Side-chain changes in a minibinder against an Mrr domain-containing protein

The target is a restriction endonuclease type IV Mrr domain-containing protein from Planctomycetaceae.

Target sequence: MATEAEYRRRIQTLDREGLLNLWDQIRGRTTGETNWAPGKAFEYLILRAFEIEGADVVWPYSVDVDGDVVEQIDGAIHFDGLSVICESKDYSRAIAIEPIAKLRNQLARRPAATIGSVFVSTTFTVPAITLAAFSAPQTILLWTGEQIGYALTEGNFRDWLRRKYRDAVENGYPSLTNYQNVSDVT

Starting binder sequence: SGELTPEEIEERLRKADRLDAFYERIKREMWDEVEEEGSEEAEEFARELEAPFENYFRREVARLRRLQ

Folding the sequences together gives this model.
């Protein structure tokens, strides 16, 4: 099994084309054949994508108090005055409310301007999208596999994050139109 | 300008009923997810946000059901 340092070294050899190839392996569920532990390829791909674009990234880490691990953070991203902590989920099923609740608790212990982002290789349940939308004053931005694929192809993860953040500020109920339109319930 | 036709009234009531059903479905699914995953954090999150979530949908349903 590769260590965290070995995963970081592997991912940092990849350019955007390399990340697109890895993304195909993530979607095809074949990363285990190239010695990625479950979910690790996805966690490191997200951070590398931002790093290639010039963001300052903090690789996955633990927060310790007196020798006890109290939090595991899937990474942090800093650029243009924005600071983000990450939660990454590489499951085949839609992601339910639990990662949203975990991230909300982590944000509650951080400066108010801290952005939380949940990245999933698939999609979210409607309850998860809805509860993230009602997480104010915390800011929780959701990324589906489709959006990640577009951002990898376009090379514009930072612009995608800025647009998501702006949408959350301007609309308050983030983007039912991006996840599901409430008035379109038939 | 202020008066709704019978057809407009009926459409608003149907939309209100659909929206109310959607709200009830999401509330049920949310609590199913809490029960299935069992985390105290998820349960507390759902409880804290239940009122804001309910108020948002109830206001819109009430607006649609207002008949003048």
């Amino acid at each position: 099994m590769a260590t965290e340092a070995e995963y970081r070294r592997r991912i940092q050899t990849l350019d955007r084309e390399g990340l697109l190839n890895l993304w195909d392996q993530i979607r095809g569920r074949t990363t285990g054949e190239t010695n990625w532990a479950p979910g690790k390829a996805f966690e490191y791909l997200i951070l590398r994508a931002f790093e290639i674009e010039g963001a300052d990234v903090v690789w996955p880490y633990s927060v310790d108090v007196d020798g006890d691990v109290v939090e595991q953070i899937d990474g942090a991203i800093h650029f243009d005055g924005l600071s983000v902590i990450c939660e990454s989920k590489d499951y085949s099923r839609a992601i339910a409310i639990e990662p949203i609740a975990k991230l909300r608790n982590q944000l509650a212990r951080r400066p108010a301007a801290t952005i939380g982002s949940v990245f999933v290789s698939t999609t979210f349940t409607v309850p998860a999208i809805t509860l993230a939308a009602f997480s104010a004053p915390q800011t929780i931005l959701l990324w589906t596999g489709e959006q990640i694929g577009y951002a990898l192809t376009e090379g514009n993860f930072r612009d995608w994050l800025r647009r998501k953040y702006r949408d959350a500020v301007e609309n308050g109920y983030p983007s039912l139109t991006n996840y599901q339109n409430v008035s379109d319930v038939t | 300008s202020g008066e709704l036709t019978p057809e407009e009234i009926e459409e608003r009531l149907r939309k209100a009923d659909r929206l109310d059903a959607f709200y009830e479905r999401i509330k049920r699914e949310m609590w199913d997810e809490v029960e299935e995953e069992g985390s105290e954090e998820a349960e507390e999150f759902a409880r804290e946000l239940e009122a804001p979530f309910e108020n948002y949908f109830r206001r819109e349903v009430a607006r649609l059901r207002r008949l003048q």

All structures and outcomes here are computed predictions, and none has been tested by experiment.

The first variant changes the starting binder by I26T/Y56V. I26, in the binder's first helix, rests on target V126 and T130, and Y56, in its second helix, on target F134 and Y173. The pair is predicted to boost affinity and becomes the baseline. T26 keeps only V126, while V56 keeps F134 and trades Y173 for target S175 and L176. Binder L19, F57 and E60 also reach L176. Smaller side chains may let the binder settle against this target loop, though neither change is tested alone.

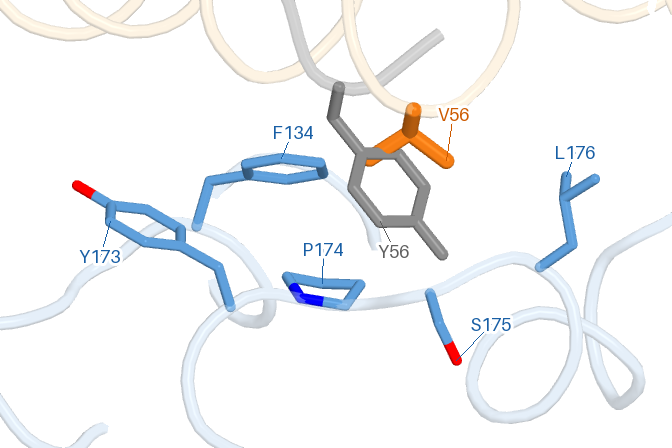
Y56V beside target F134, Y173, S175 and L176, with the old side chain in gray, the new one in orange and target residues in blue. These views use one predicted model apiece and draw its polar contacts as dashes; only those that persist from model to model count as bonds in the text.

F22L/E37M alters two first-helix residues. F22 lies against target V126 and Y179, and E37 hydrogen-bonds to the backbone of target E98, close to that residue's like charge. The variant is classed as strongly affinity-reducing in the prediction and is dropped. L22 loses V126, and M37 only grazes target A96 and E98. The shorter reach of leucine, the lost hydrogen bond or both could outweigh any relief of charge repulsion.

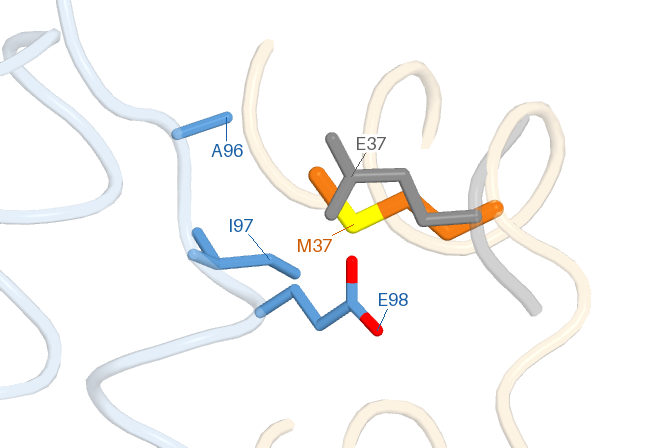
E37M near target A96, I97 and E98.

In R18Y/F45W, R18 has no lasting target contact, whereas F45, in the second helix, sits among target A101, R104, L131, F134 and S135. When these changes are introduced, the modelled complex is weaker, and the baseline stands. Y18 hydrogen-bonds to the backbone of target Y179. W45 adds target I100 and I140 but loses F134, as does binder P52. The larger ring may push the helix away from F134, although Y18 could also contribute.

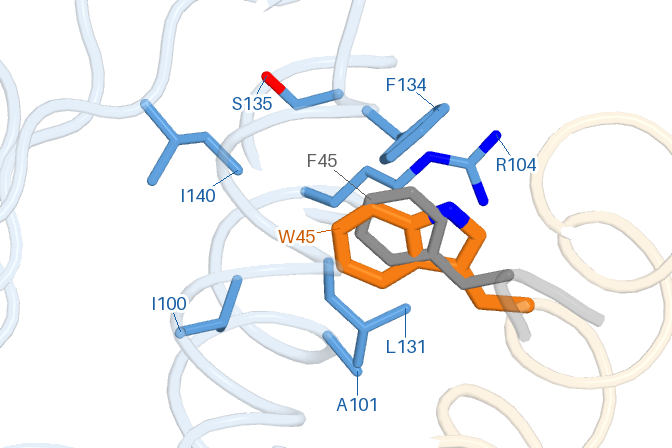
F45W among target I100, A101, R104, L131, F134, S135 and I140.

L49Y/F53Y puts tyrosines on successive turns of the second helix. L49 touches target T130, L131 and F134, and F53 touches target T130, F134 and Y179. This variant is predicted to be a much weaker binder than the baseline and is set aside. Y49 keeps the same partners, but Y53 retains only F134, and binder M30 and V34 lose target T130 and I97, respectively. Added bulk and two hydroxyl groups probably fit poorly on this closely packed, largely nonpolar surface.

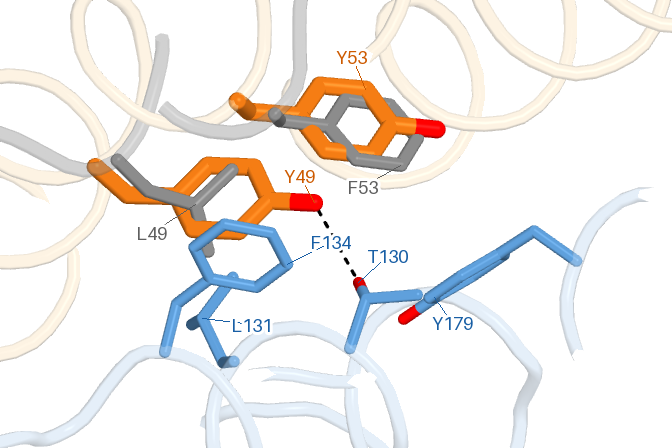
L49Y and F53Y opposite target T130, L131, F134 and Y179.

K15R replaces a first-helix lysine that makes no consistent contact with the target. The change is expected to leave affinity about the same and is not retained. R15 also finds no stable partner, so exchanging one positive residue for another probably matters little here.

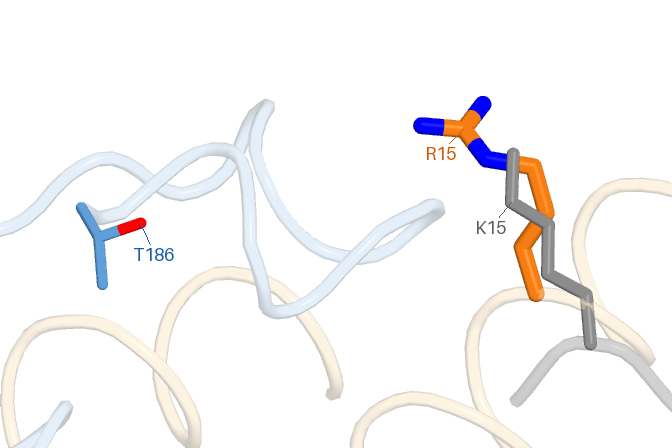
K15R with target T186.

M30R/V56Y changes the first-helix methionine that covers target P127, T130 and L131, and restores tyrosine where V56 meets target F134, S175 and L176. The computed result is a large loss of affinity, so the baseline is kept. No reliable binding arrangement emerges. Because the starting binder accommodates Y56, the likelier cause is a charged arginine on methionine's mostly nonpolar patch, but the changes are not separated.

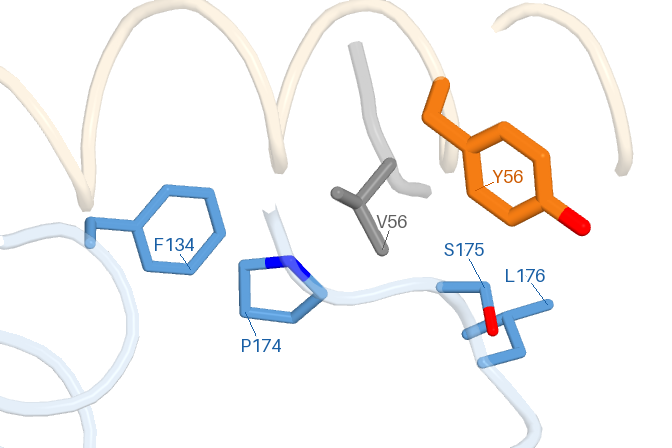
V56Y near target F134, P174, S175 and L176, with the variant overlaid on the earlier design's pose.

E8Q removes a negative charge early in the first helix, where E8 does not engage the target. With it introduced, the modelled complex is essentially no different in strength, and the change is left out. Q8 likewise makes no regular contact, consistent with a position outside the interface.

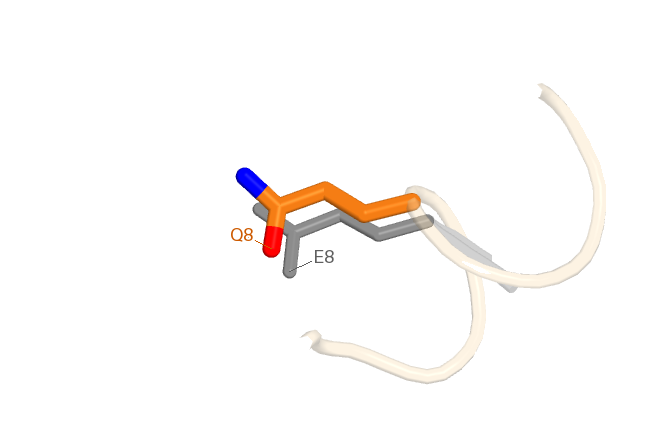
E8Q with the old binder overlaid on the new pose and no target residue near enough to draw.

L49A shortens the leucine that lies on target T130, L131 and F134. The variant is predicted to bind more strongly than the baseline and replaces it, giving I26T/L49A/Y56V. A49 only brushes L131 and F134. Elsewhere, binder F45 gains target I100, and binder L19 and F57 gain target T177, while some contacts with target L176 and Y179 are lost. Leucine may have acted as a spacer whose removal lets neighboring residues seat better, which would also fit the poor result of the variant containing Y49.

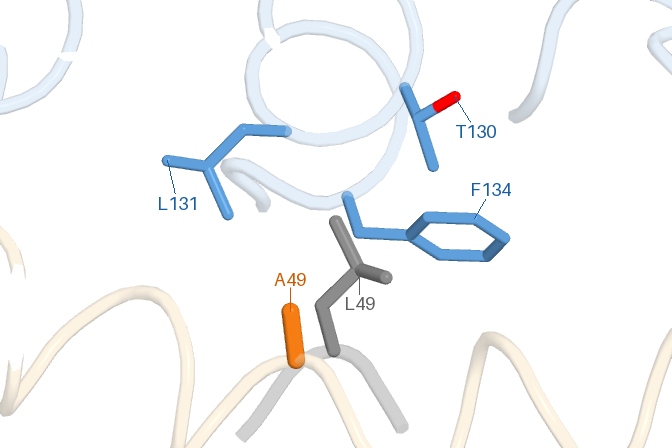
L49A facing target T130, L131 and F134.

F45L removes the aromatic ring that now contacts target I100, A101, R104, L131, F134 and S135. It is predicted to compromise affinity and is not adopted. L45 keeps the first four partners but misses F134 and S135, and binder L19 and F57 leave target T177. Leucine appears too small to span the site. Tryptophan also lost F134 in an earlier variant, suggesting that phenylalanine has the size and shape needed to reach it.

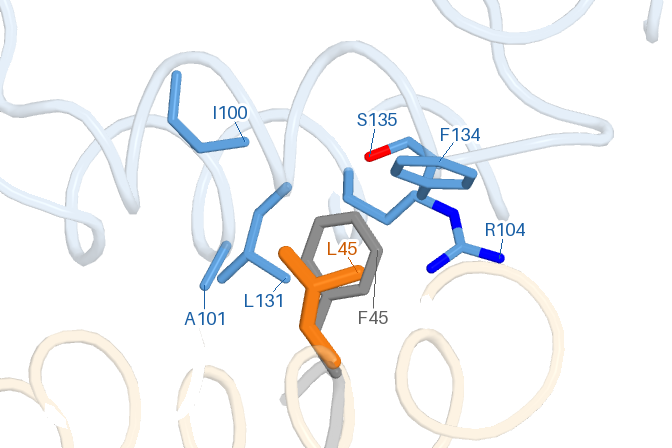
F45L among target I100, A101, R104, L131, F134 and S135.

E41D/A49L shortens E41, which touches target N105 from the start of the second helix, and returns leucine where A49 skims target L131 and F134. The prediction classes the variant as affinity-reducing, leaving the baseline in place. D41 keeps N105 and adds target A101. L49 regains its former contacts, but binder L19 and F57 lose target T177. This agrees with a preference for a small residue at position 49, although D41 may share the cost.

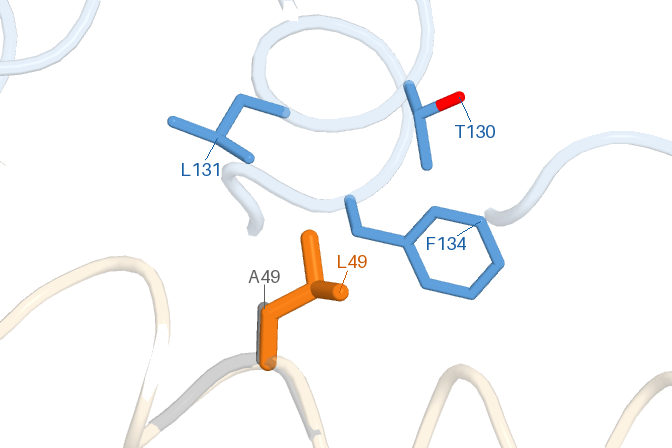
A49L facing target T130, L131 and F134.

E33V replaces a first-helix glutamate that nestles against target A96, I97, T125 and P127 and hydrogen-bonds to T125 and the I97 backbone. When valine is introduced, the predicted complex is far weaker, and E33 stays. The variant cannot be placed on the target with confidence. Valine's short, nonpolar side chain can form neither hydrogen bond, which suggests that these bonds anchor the binder.

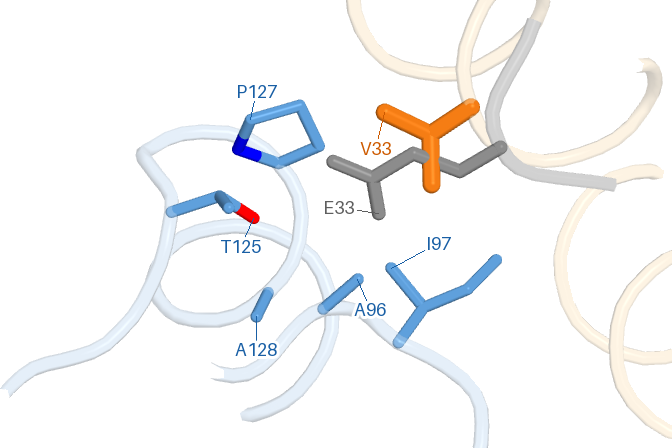
E33V beside target A96, I97, T125 and P127.

E44Q/F45L neutralizes E44, which has no persistent target partner, and again replaces the ring lying between target I100, A101, R104, L131, F134 and S135. The variant is computed to be a weaker binder than the baseline and is discarded. Q44 makes only glancing contact with target R104, and L45 again misses F134 and S135. Since F45L alone is already unfavorable, it probably accounts for the loss, with no evident rescue by Q44.

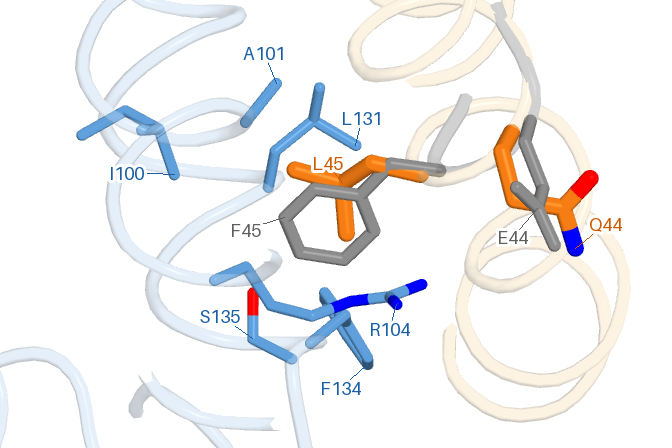
E44Q and F45L near target I100, A101, R104, L131, F134 and S135.

P52V exchanges a proline within the second helix that rests on target F134. The change is predicted to reduce affinity sharply and is not carried forward. V52 keeps F134 and adds target Y173, but the first helix loses contacts: binder L19 with T177, T26 with V126 and M30 with T130. Proline often bends a helix, and here it may set a shape that lets both helices meet the target.

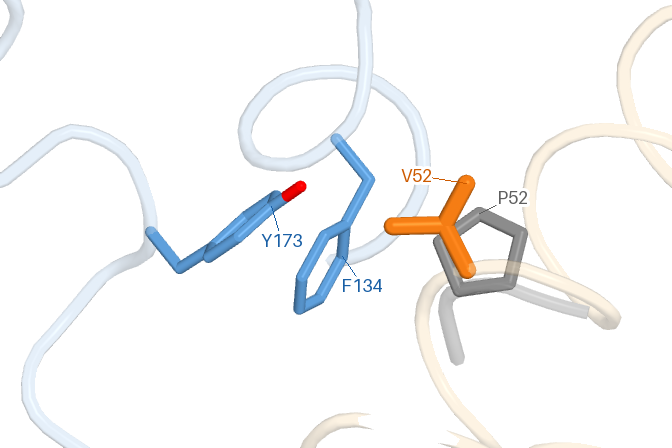
P52V beside target F134 and Y173.

R47E reverses the charge of a second-helix residue with no sustained target contact. Its computed effect is affinity-reducing, so R47 is retained. E47 also stays clear of the target, while binder contacts shift from target T177 toward L176 and Y179. Direct contacts at position 47 do not explain the loss.

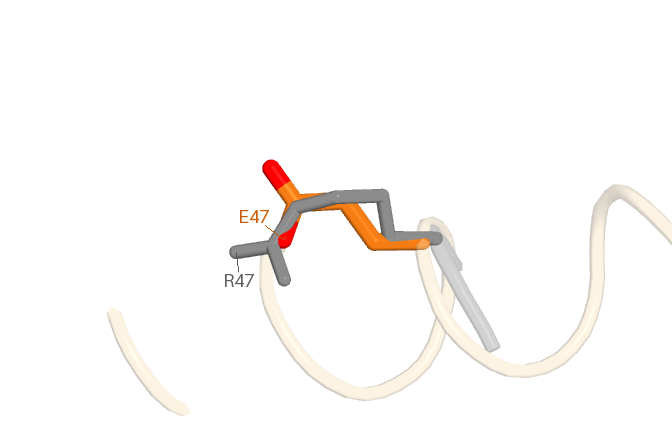
R47E, with no target residue close enough to be shown.

T26W/F45I enlarges T26, which touches target V126, and puts isoleucine in place of the ring contacting target I100, A101, R104, L131, F134 and S135. With both introduced, the modelled complex is much weaker, and the baseline is unchanged. No dependable placement is found. Tryptophan may crowd V126, and isoleucine, like leucine, may underfill the site around position 45, but their shares cannot be assigned.

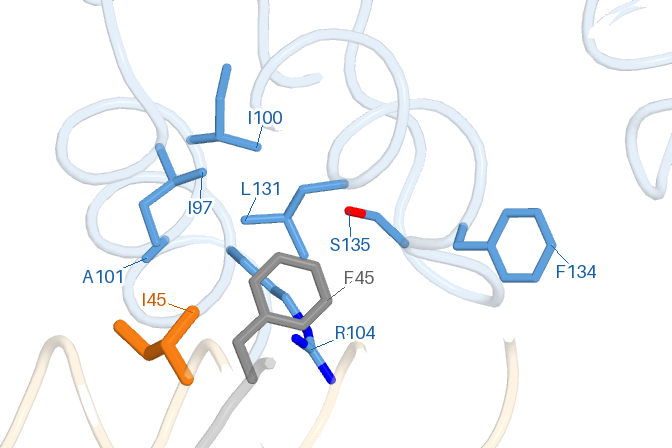
F45I among target I97, I100, A101, R104, L131, F134 and S135.

The best design overall is I26T/L49A/Y56V, which has a confidently modelled interface and is predicted to bind far better than the starting binder.

Final binder sequence: SGELTPEEIEERLRKADRLDAFYERTKREMWDEVEEEGSEEAEEFAREAEAPFENVFRREVARLRRLQ

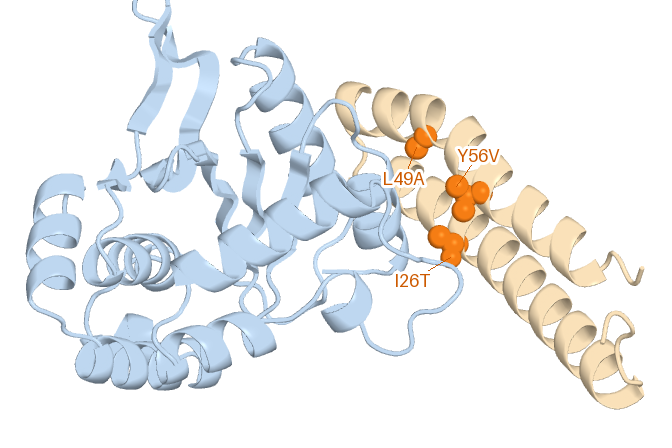
The whole final complex, with the target in pale blue, the binder in pale orange and side chains that differ from the start as orange spheres.

The predictions favor a binder that covers the target's largely nonpolar surface around V126, P127, T130, L131 and F134 without overfilling it. Single changes give the clearest support for binder E33, which hydrogen-bonds to target T125 and the I97 backbone; F45, whose ring spans from target I100 to F134; P52 against F134; and a small alanine at position 49. Paired changes suggest, less firmly, keeping hydrophobic F22, M30 and F53 and using compact residues at positions 26 and 56. The final model also holds a salt bridge from binder E48 to target R104 and hydrogen bonds from binder S39 to target E98, neither probed directly, with binder L19, F57 and E60 resting on the loop around target T177.

The predictions disfavor removing the hydrogen-bonding group at position 33, shrinking the ring at 45, replacing P52 with valine or reversing the charge at 47. They also argue, more tentatively, against charge at 30, tryptophan at 45 and extra bulk at 26, 49 or 53. Conservative changes at positions 8 and 15, which lack steady target contacts, make little predicted difference.